The target is cyclic pyranopterin monophosphate synthase from Heliobacterium modesticaldum.

Target sequence: MDPLTHFDEKGGARMVDVSLKGDTRREAVARGRVLMHRDTFRRVRDGQIAKGDVLAVARLAGIMAAKRTSDLIPLCHPLSLTGVDLHFTLDELHSTVEIESRVKTTGKTGVEMEALTAVSVAALTIYDMCKAMDKNMVVSDIRLVEKTGGKSGHYIREE

Starting minibinder sequence: KEYTVSVDLDEVDTFKEFAQELKRKFERKGLDQFRSVDFDTDNEADFFRSLSLFGKGNSSLDLDYYFEDNNFIVKIRI

Predicted complex (target, then binder):
């Protein structure tokens, strides 16, 4: 029987002090992509060189969304994140913005939903900023790629 | 002269907190030229547009911004 979830003699649920189990470092990586018309992609690319506005806005929005995941996903509890990072890769051959998030915490709960939320909001932000030019963009392939820490160990998506 | 201003993204939870922290950092450096940047907007795109336009509209000033690790960094050379 797991002592962290035991009920007392009167049937009351009690939260076991999980500090006795030790915090672990937990990390999750998620990815997604935004497919664009070639002309839209070029403006995003060139804006990054000259201004950086689309990708800078999307990066900040994704980082902040990871911290607010419990406001968006009802079964997620608030977590103190120790790192949220977002990276963009511009795939010129496919006119695609590839998005990767990496989220870290020290605690007893994984951060895969935070990583997925960061990618999702970053992708939607790119869509929103470019939609006047390209309503046919597609946000796709939002997925967990890697997770470490916790009792279940290391997960890597086979692609 | 070179100035560096940074915001630790781990210490702010919303765009509004981010913008106000950046504003405070510029004020501490005495960089009054940044009054034209719209730190009070609730629109991230308008904020970055105003920051970018400020940098490009001043020929005596070179401004770059970027993300490094968990920090947002602005470098200014005058």
């Amino acid at each position: 029987m797991d002592p962290l979830t035991h009920f007392d003699e009167k049937g009351g649920a009690r939260m076991v002090d999980v500090s006795l189990k030790g915090d672990t470092r937990r990390e999750a990586v998620a990815r997604g992509r935004v497919l664009m018309h070639r002309d839209t992609f070029r403006r995003v690319r060139d804006g990054q060189i000259a201004k950086g506005d689309v990708l800078a806005v999307a990066r900040l929005a994704g980082i902040m969304a990871a911290k607010r995941t419990s406001d968006l996903i009802p079964l997620c509890h608030p977590l103190s994140l120790t790192g949220v990072d977002l990276h963009f890769t511009l795939d010129e051959l496919h006119s695609t913005v590839e998005i990767e998030s990496r989220v870290k915490t020290t605690g007893k709960t994984g951060v895969e939903m935070e990583a997925l939320t960061a990618v999702s909001v970053a992708a939607l932000t790119i869509y929103d900023m470019c939609k006047a030019m390209d309503k046919n963009m597609v946000v796709s392939d939002i997925r967990l790629v890697e997770k470490t820490g916790g009792k279940s160990g290391h997960y890597i998506r086979e692609e | 002269k070179e100035y560096t201003v940074s915001v630790d993204l781990d210490e702010v939870d919303t765009f509004k907190e981010f913008a106000q922290e950046l504003k405070r950092k510029f004020e501490r450096k005495g960089l009054d030229q940044f009054r034209s940047v719209d730190f009070d907007t609730d629109n991230e795109a308008d904020f970055f547009r105003s920051l970018s336009l400020f940098g490009k509209g001043n020929s005596s000033l070179d401004l770059d911004y970027y993300f490094e690790d968990n920090n947002f960094i602005v470098k200014i050379r005058i």

All structures and effects on binding described here come from computational prediction, and none has been measured in a lab.

The double mutant E44I/I76V is predicted to bind far better than the starting design and becomes the parent, the design that further substitutions build on. In the binder's second helix, E44 lies against target L60 and A61. Isoleucine keeps those contacts and adds target V57, which binder A45 now touches too. A nonpolar side chain probably suits this greasy patch better than a carboxylate. Position 76, in the third strand, has no lasting target contact before or after, but the two substitutions are not tested separately.

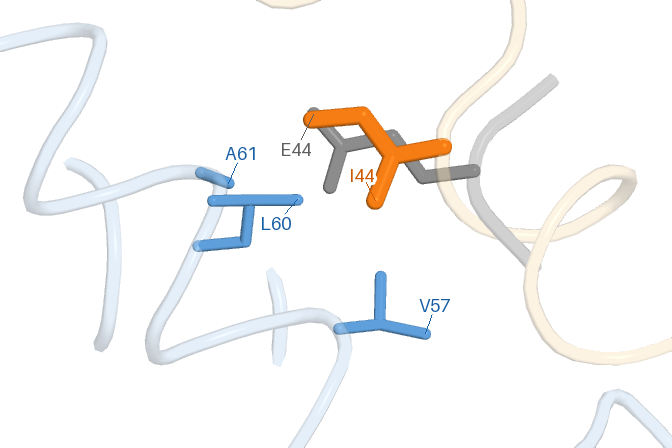
E44I beside target V57, L60 and A61, with the old side chain gray, the new one orange and target residues blue. Throughout, dashed lines are the polar contacts of just the one model drawn; the description keeps to bonds found in a majority of the models.

D10Q is expected to leave affinity about where it is, so the parent stays. This binder loop aspartate only grazes target K67, T82, G83 and V84, whereas glutamine rests against T82. Binder D13 gains a salt bridge to target K67 and binder Y65 meets target A56, but binder I44 loses target L60, so the changes may cancel.

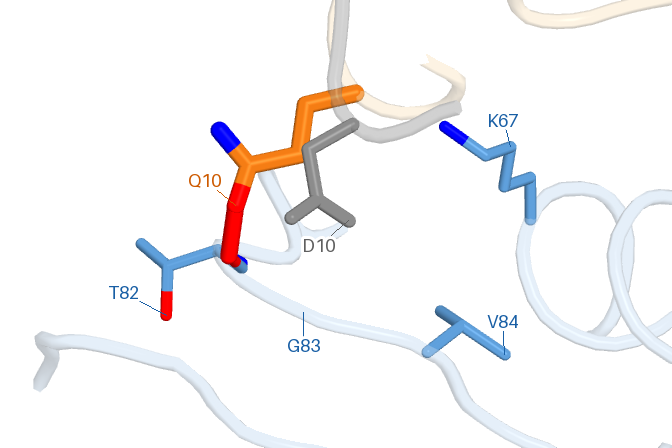
D10Q with target K67, T82, G83 and V84.

L9S/D69F is predicted to bind worse and is dropped. Both positions are in binder loops. Serine keeps the hydrogen bond from its backbone to target K67 and touches target I63, while F69 adds a backbone hydrogen bond to target R59. However, the binder shifts, gaining contacts with target M64, K67 and R68 as its I44 comes off target V57 and L60 and its A45 off V57. The new contacts apparently cannot replace that hydrophobic packing.

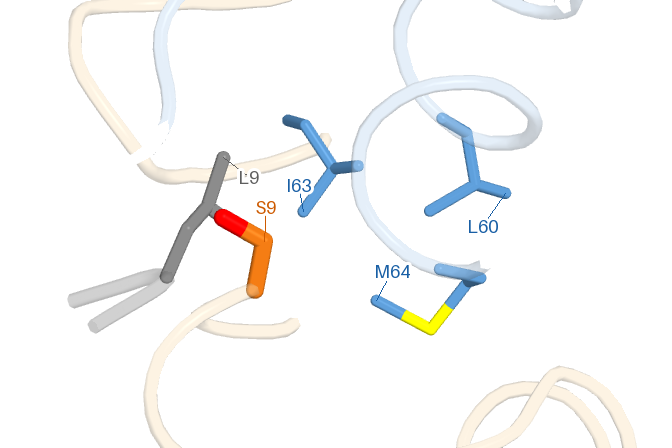
L9S with target L60, I63 and M64.

With D69N alone, predicted binding is essentially unchanged, and the parent is kept. Neither the acid nor the amide holds a contact with the target. Binder N70 picks up target D85 and binder Y65 settles against target D53, to no evident benefit.

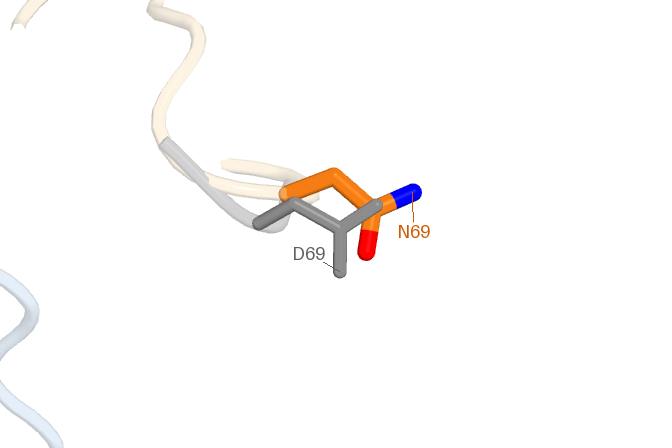
D69N, with no target residue near enough to draw.

F48K is expected to reduce affinity sharply and is rejected. From the binder's second helix, the phenylalanine ring covers target A56, V57 and L60. Lysine keeps V57 and forms a salt bridge with target D128 in a shifted pose. Binder L9 moves onto target L60, I63 and M64, but binder F15 loses L60, and binder I44 loses V57 and L60. An ion pair seems a poor trade for a ring in the middle of a nonpolar cluster.

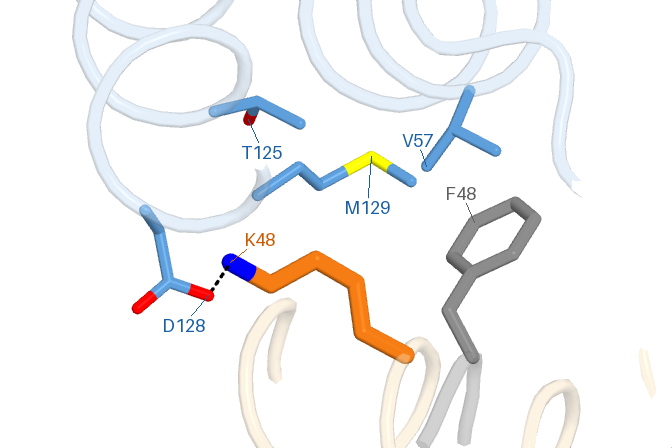
F48K with target V57, T125, D128 and M129, the old binder overlaid on the new pose.

The triple mutant A45V/Y65R/D69N is predicted to bind far worse, so it is not kept. Valine holds target V57 and adds M129. On the binder's second strand, arginine turns the tyrosine's hydrogen bond with target D53 into a salt bridge. The binder loop around position 10 gains contacts, while binder F15 loses target L60 and binder I44 loses target A61. Since D69N is neutral alone, suspicion falls on A45V, Y65R or both.

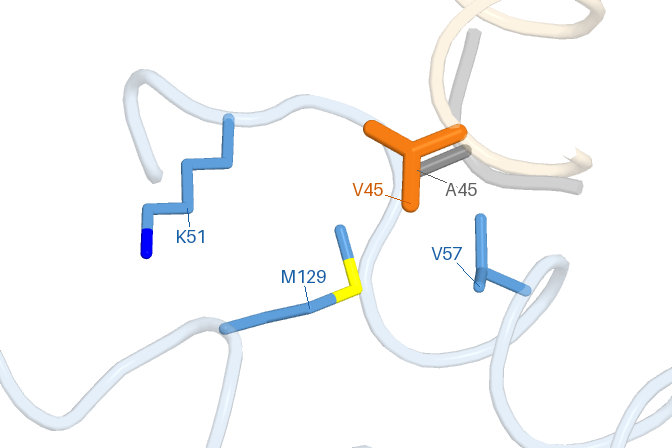
A45V with target K51, V57 and M129.

For F18Y, a large reduction in affinity is expected, and the phenylalanine stays. Either ring reaches from the binder's first helix to target L60, and binder L9 and Y65 even gain contacts, so the contacts do not explain the result. One possibility is that the added hydroxyl is buried without a hydrogen bonding partner.

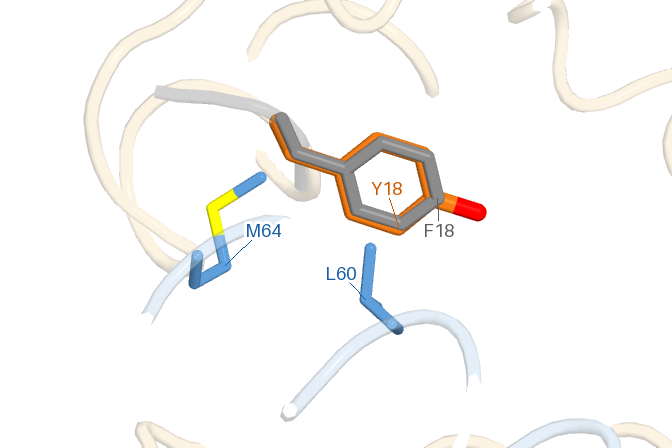
F18Y with target L60 and M64.

D10N is expected to enhance affinity, and this mutant becomes the parent. Where aspartate only skims target K67 and the T82 to V84 strand, asparagine makes a hydrogen bond to the backbone of T82. Its amide can donate as well as accept a hydrogen bond, and the neutral result with the longer glutamine suggests that reach matters too.

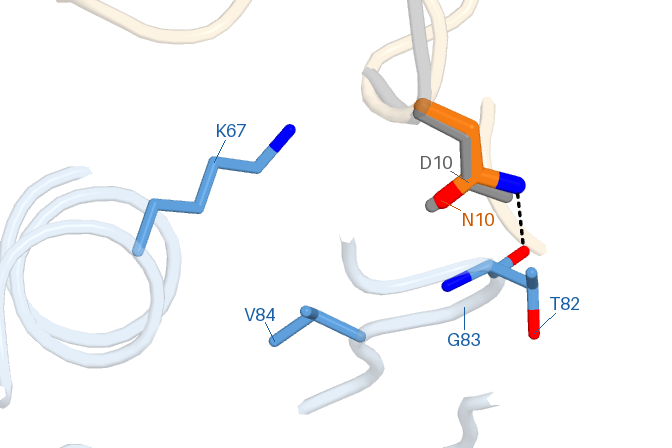
D10N with target K67, T82, G83 and V84.

V12Y/A45W/Y65K is predicted to bind far worse and is discarded. In the parent, the loop backbone at V12 hydrogen bonds to target K67, A45 sits against target V57, and Y65 both leans on and hydrogen bonds to target D53. The mutant cannot be placed reliably on the target, so its contacts are unknown. Crowding by the new aromatics and loss of the tyrosine are both plausible causes.

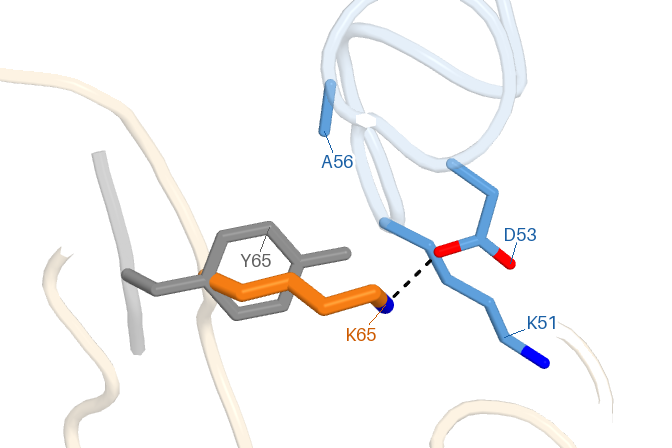
Y65K with target K51, D53 and A56.

S52N is expected to reduce affinity, leaving the parent in place. The serine, in the binder's second helix, has no persistent target contact, and asparagine just brushes target D53. Meanwhile target L60 loses binder I44 and gains binder F67. The larger side chain may disturb how the helix sits, though D10Q loses the same I44 contact without a penalty.

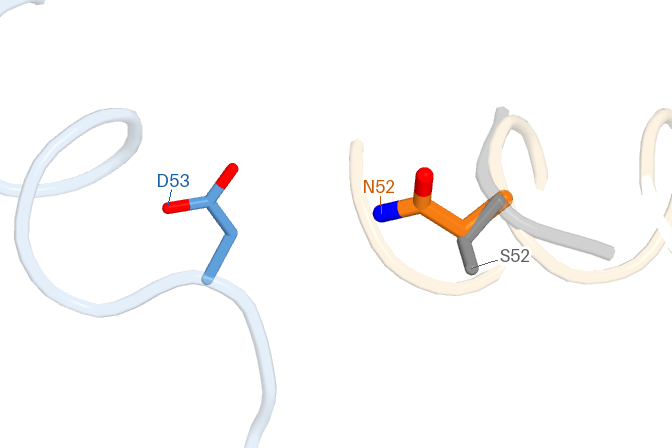
S52N with target D53.

D13N is predicted to bind about as well as the parent and is not adopted. Acid and amide alike make only glancing contact from this binder loop with target M64 and K67, so the charge seems to matter little. Binder R49 merely moves its hydrogen bond from the backbone of target K51 to that of A50.

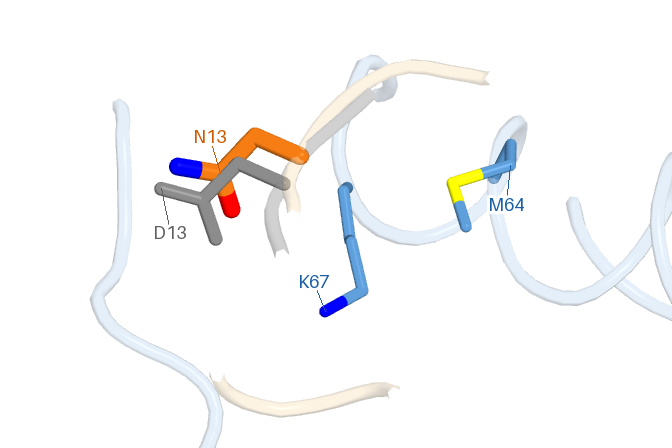
D13N with target M64 and K67.

N10D/L61M/N70G makes no appreciable difference to predicted affinity, and the parent stands. All three sit in binder loops. The restored aspartate hydrogen bonds to the target backbone at V84 instead of T82, which may be an even exchange. Position 61 stays off the target, and position 70 goes from skimming target G83, V84 and D85 to skimming only D85.

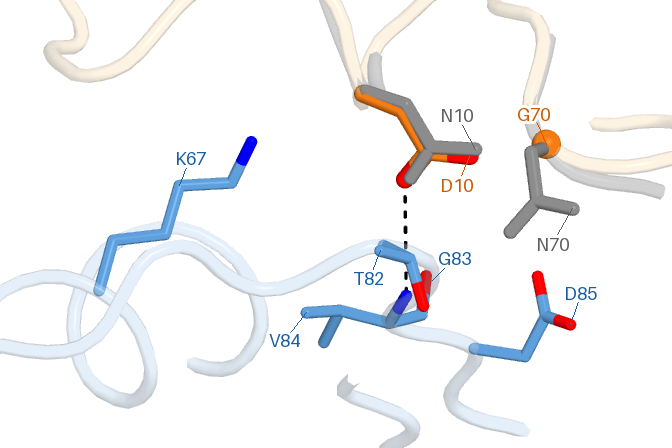
N10D and N70G with target K67 and T82 through D85.

Affinity is also expected to hold level with N10D/K29L/G57N, which is not carried forward. Binder D10 again finds the backbone of target V84, while positions 29 (first helix) and 57 (a loop) remain out of regular contact. Binder K56 and Y65 gain contacts around target A50 and K51, perhaps offsetting those lost between binder A45 and target V57 and between binder R49 and target K51.

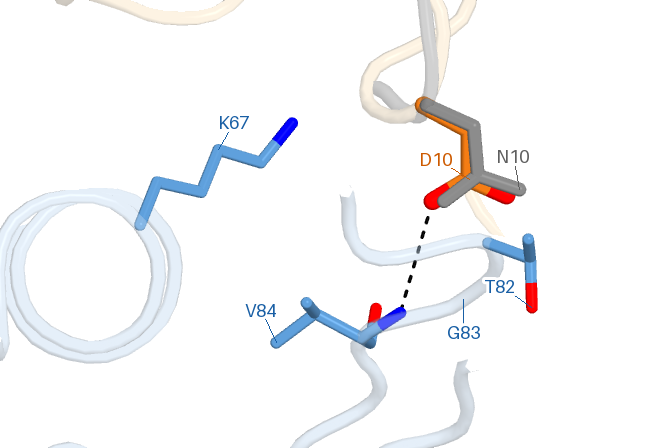
N10D with target K67, T82, G83 and V84.

Y65H is predicted to bind worse, so tyrosine is retained. Tyrosine lies against target D53 and hydrogen bonds to it, but histidine hardly reaches it. Binder R49 also loses its bond to target K51, and new contacts from binder L9, N10 and F48 do not compensate. The site probably favors the longer reach of a ring tipped with a hydroxyl.

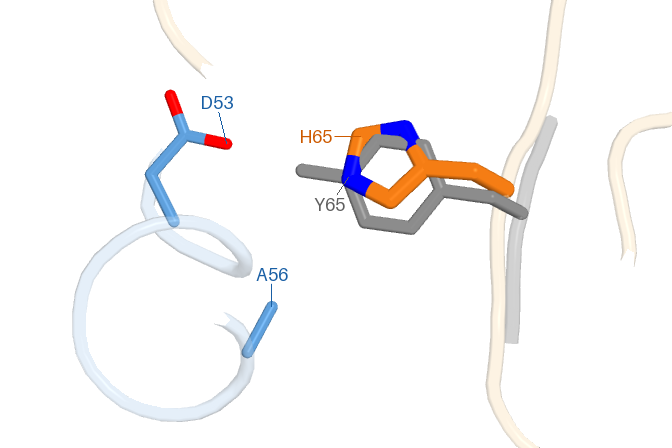
Y65H with target D53 and A56.

R49S leaves expected affinity much the same, and the parent is unchanged. The arginine, in the binder's second helix, rests on target K51 and hydrogen bonds to its backbone, whereas serine only grazes target K51 and G52. Either that contact is worth little, or a new hydrogen bond from binder N70 to target D85 makes up for it.

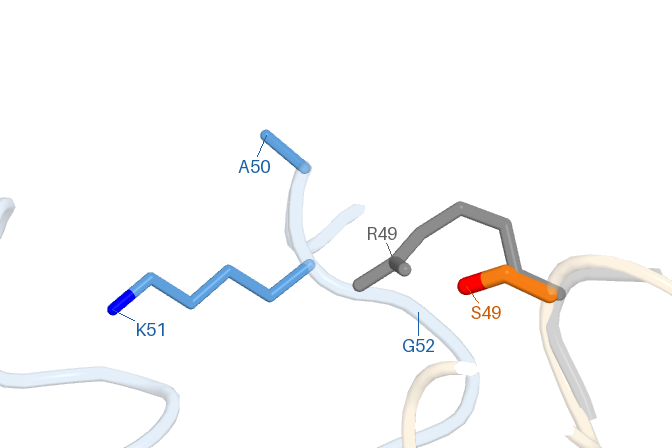
R49S with target A50, K51 and G52.

N10D/D13N/D32G is predicted to bind slightly better and takes over as the parent. Binder D10 bonds to the backbone of target V84 in place of T82, N13 still only brushes target M64 and K67, and loop position 32 has no stable contact either way. The same switch at position 10 occurs in neutral mutants, and D13N is neutral alone, so the contacts leave this small gain unexplained.

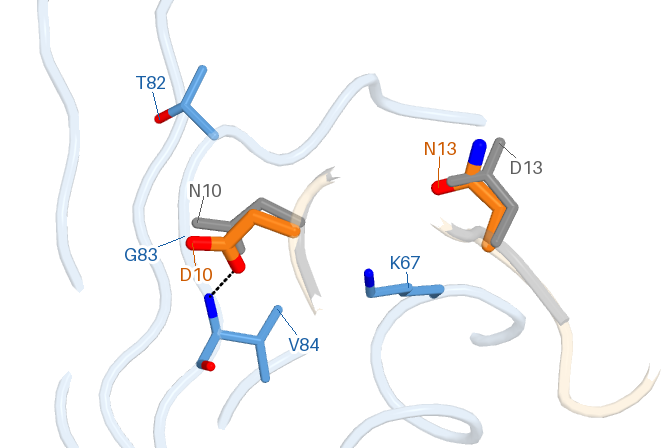
N10D and D13N with target K67, T82, G83 and V84.

E11K/K29L/K56E is expected to reduce affinity and is set aside. Neither the loop positions 11 and 56 nor the helix position 29 holds a target contact in parent or mutant, and the only contact gained is binder R49 resting on target K51. The contacts offer no explanation, although the two charge reversals could act at longer range or on the binder's own fold.

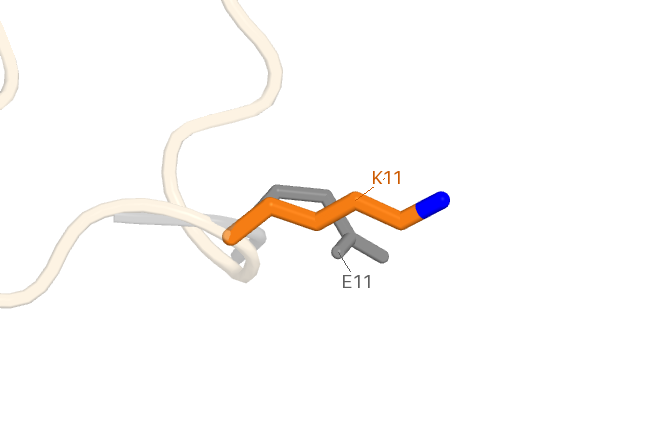
E11K, with no target residue close enough to show.

The best design overall is the N10D/D13N/D32G mutant, which is predicted to bind far better than the start and has a confidently modelled interface. Because position 10 is back to aspartate, its net substitutions are D13N/D32G/E44I/I76V.

Final sequence: KEYTVSVDLDEVNTFKEFAQELKRKFERKGLGQFRSVDFDTDNIADFFRSLSLFGKGNSSLDLDYYFEDNNFIVKVRI

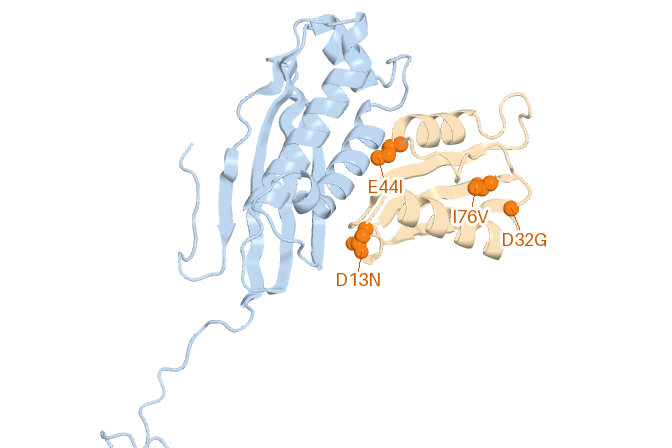
The final complex, with the target pale blue, the binder pale orange and side chains that differ from the start as orange spheres.

Above all, the predictions favor nonpolar cover for the target helix bearing A56, V57, L60 and A61. The binder supplies it with phenylalanines at 15, 18 and 48, isoleucine at 44 and a small alanine at 45, while its F67 lies on target A56 and R59. Around this core, the favored arrangement has binder Y65 hydrogen bonding to target D53, the backbone of binder L9 and V12 bonding to target K67, and a short polar residue, aspartate or asparagine, at binder position 10 to meet the target backbone at T82 or V84.

The predictions argue against lysine at binder position 48, an added hydroxyl at 18, asparagine at 52 and histidine at 65. Combined mutants cast less certain doubt on glutamate at 44, extra bulk at 45, basic residues at 65, serine at 9 and charge reversals at 11 and 56. Binder positions 13, 49 and 69 tolerate the small polar replacements tried. Avoid chasing new salt bridges at the expense of the hydrophobic core, since no mutant making that trade is predicted to bind better.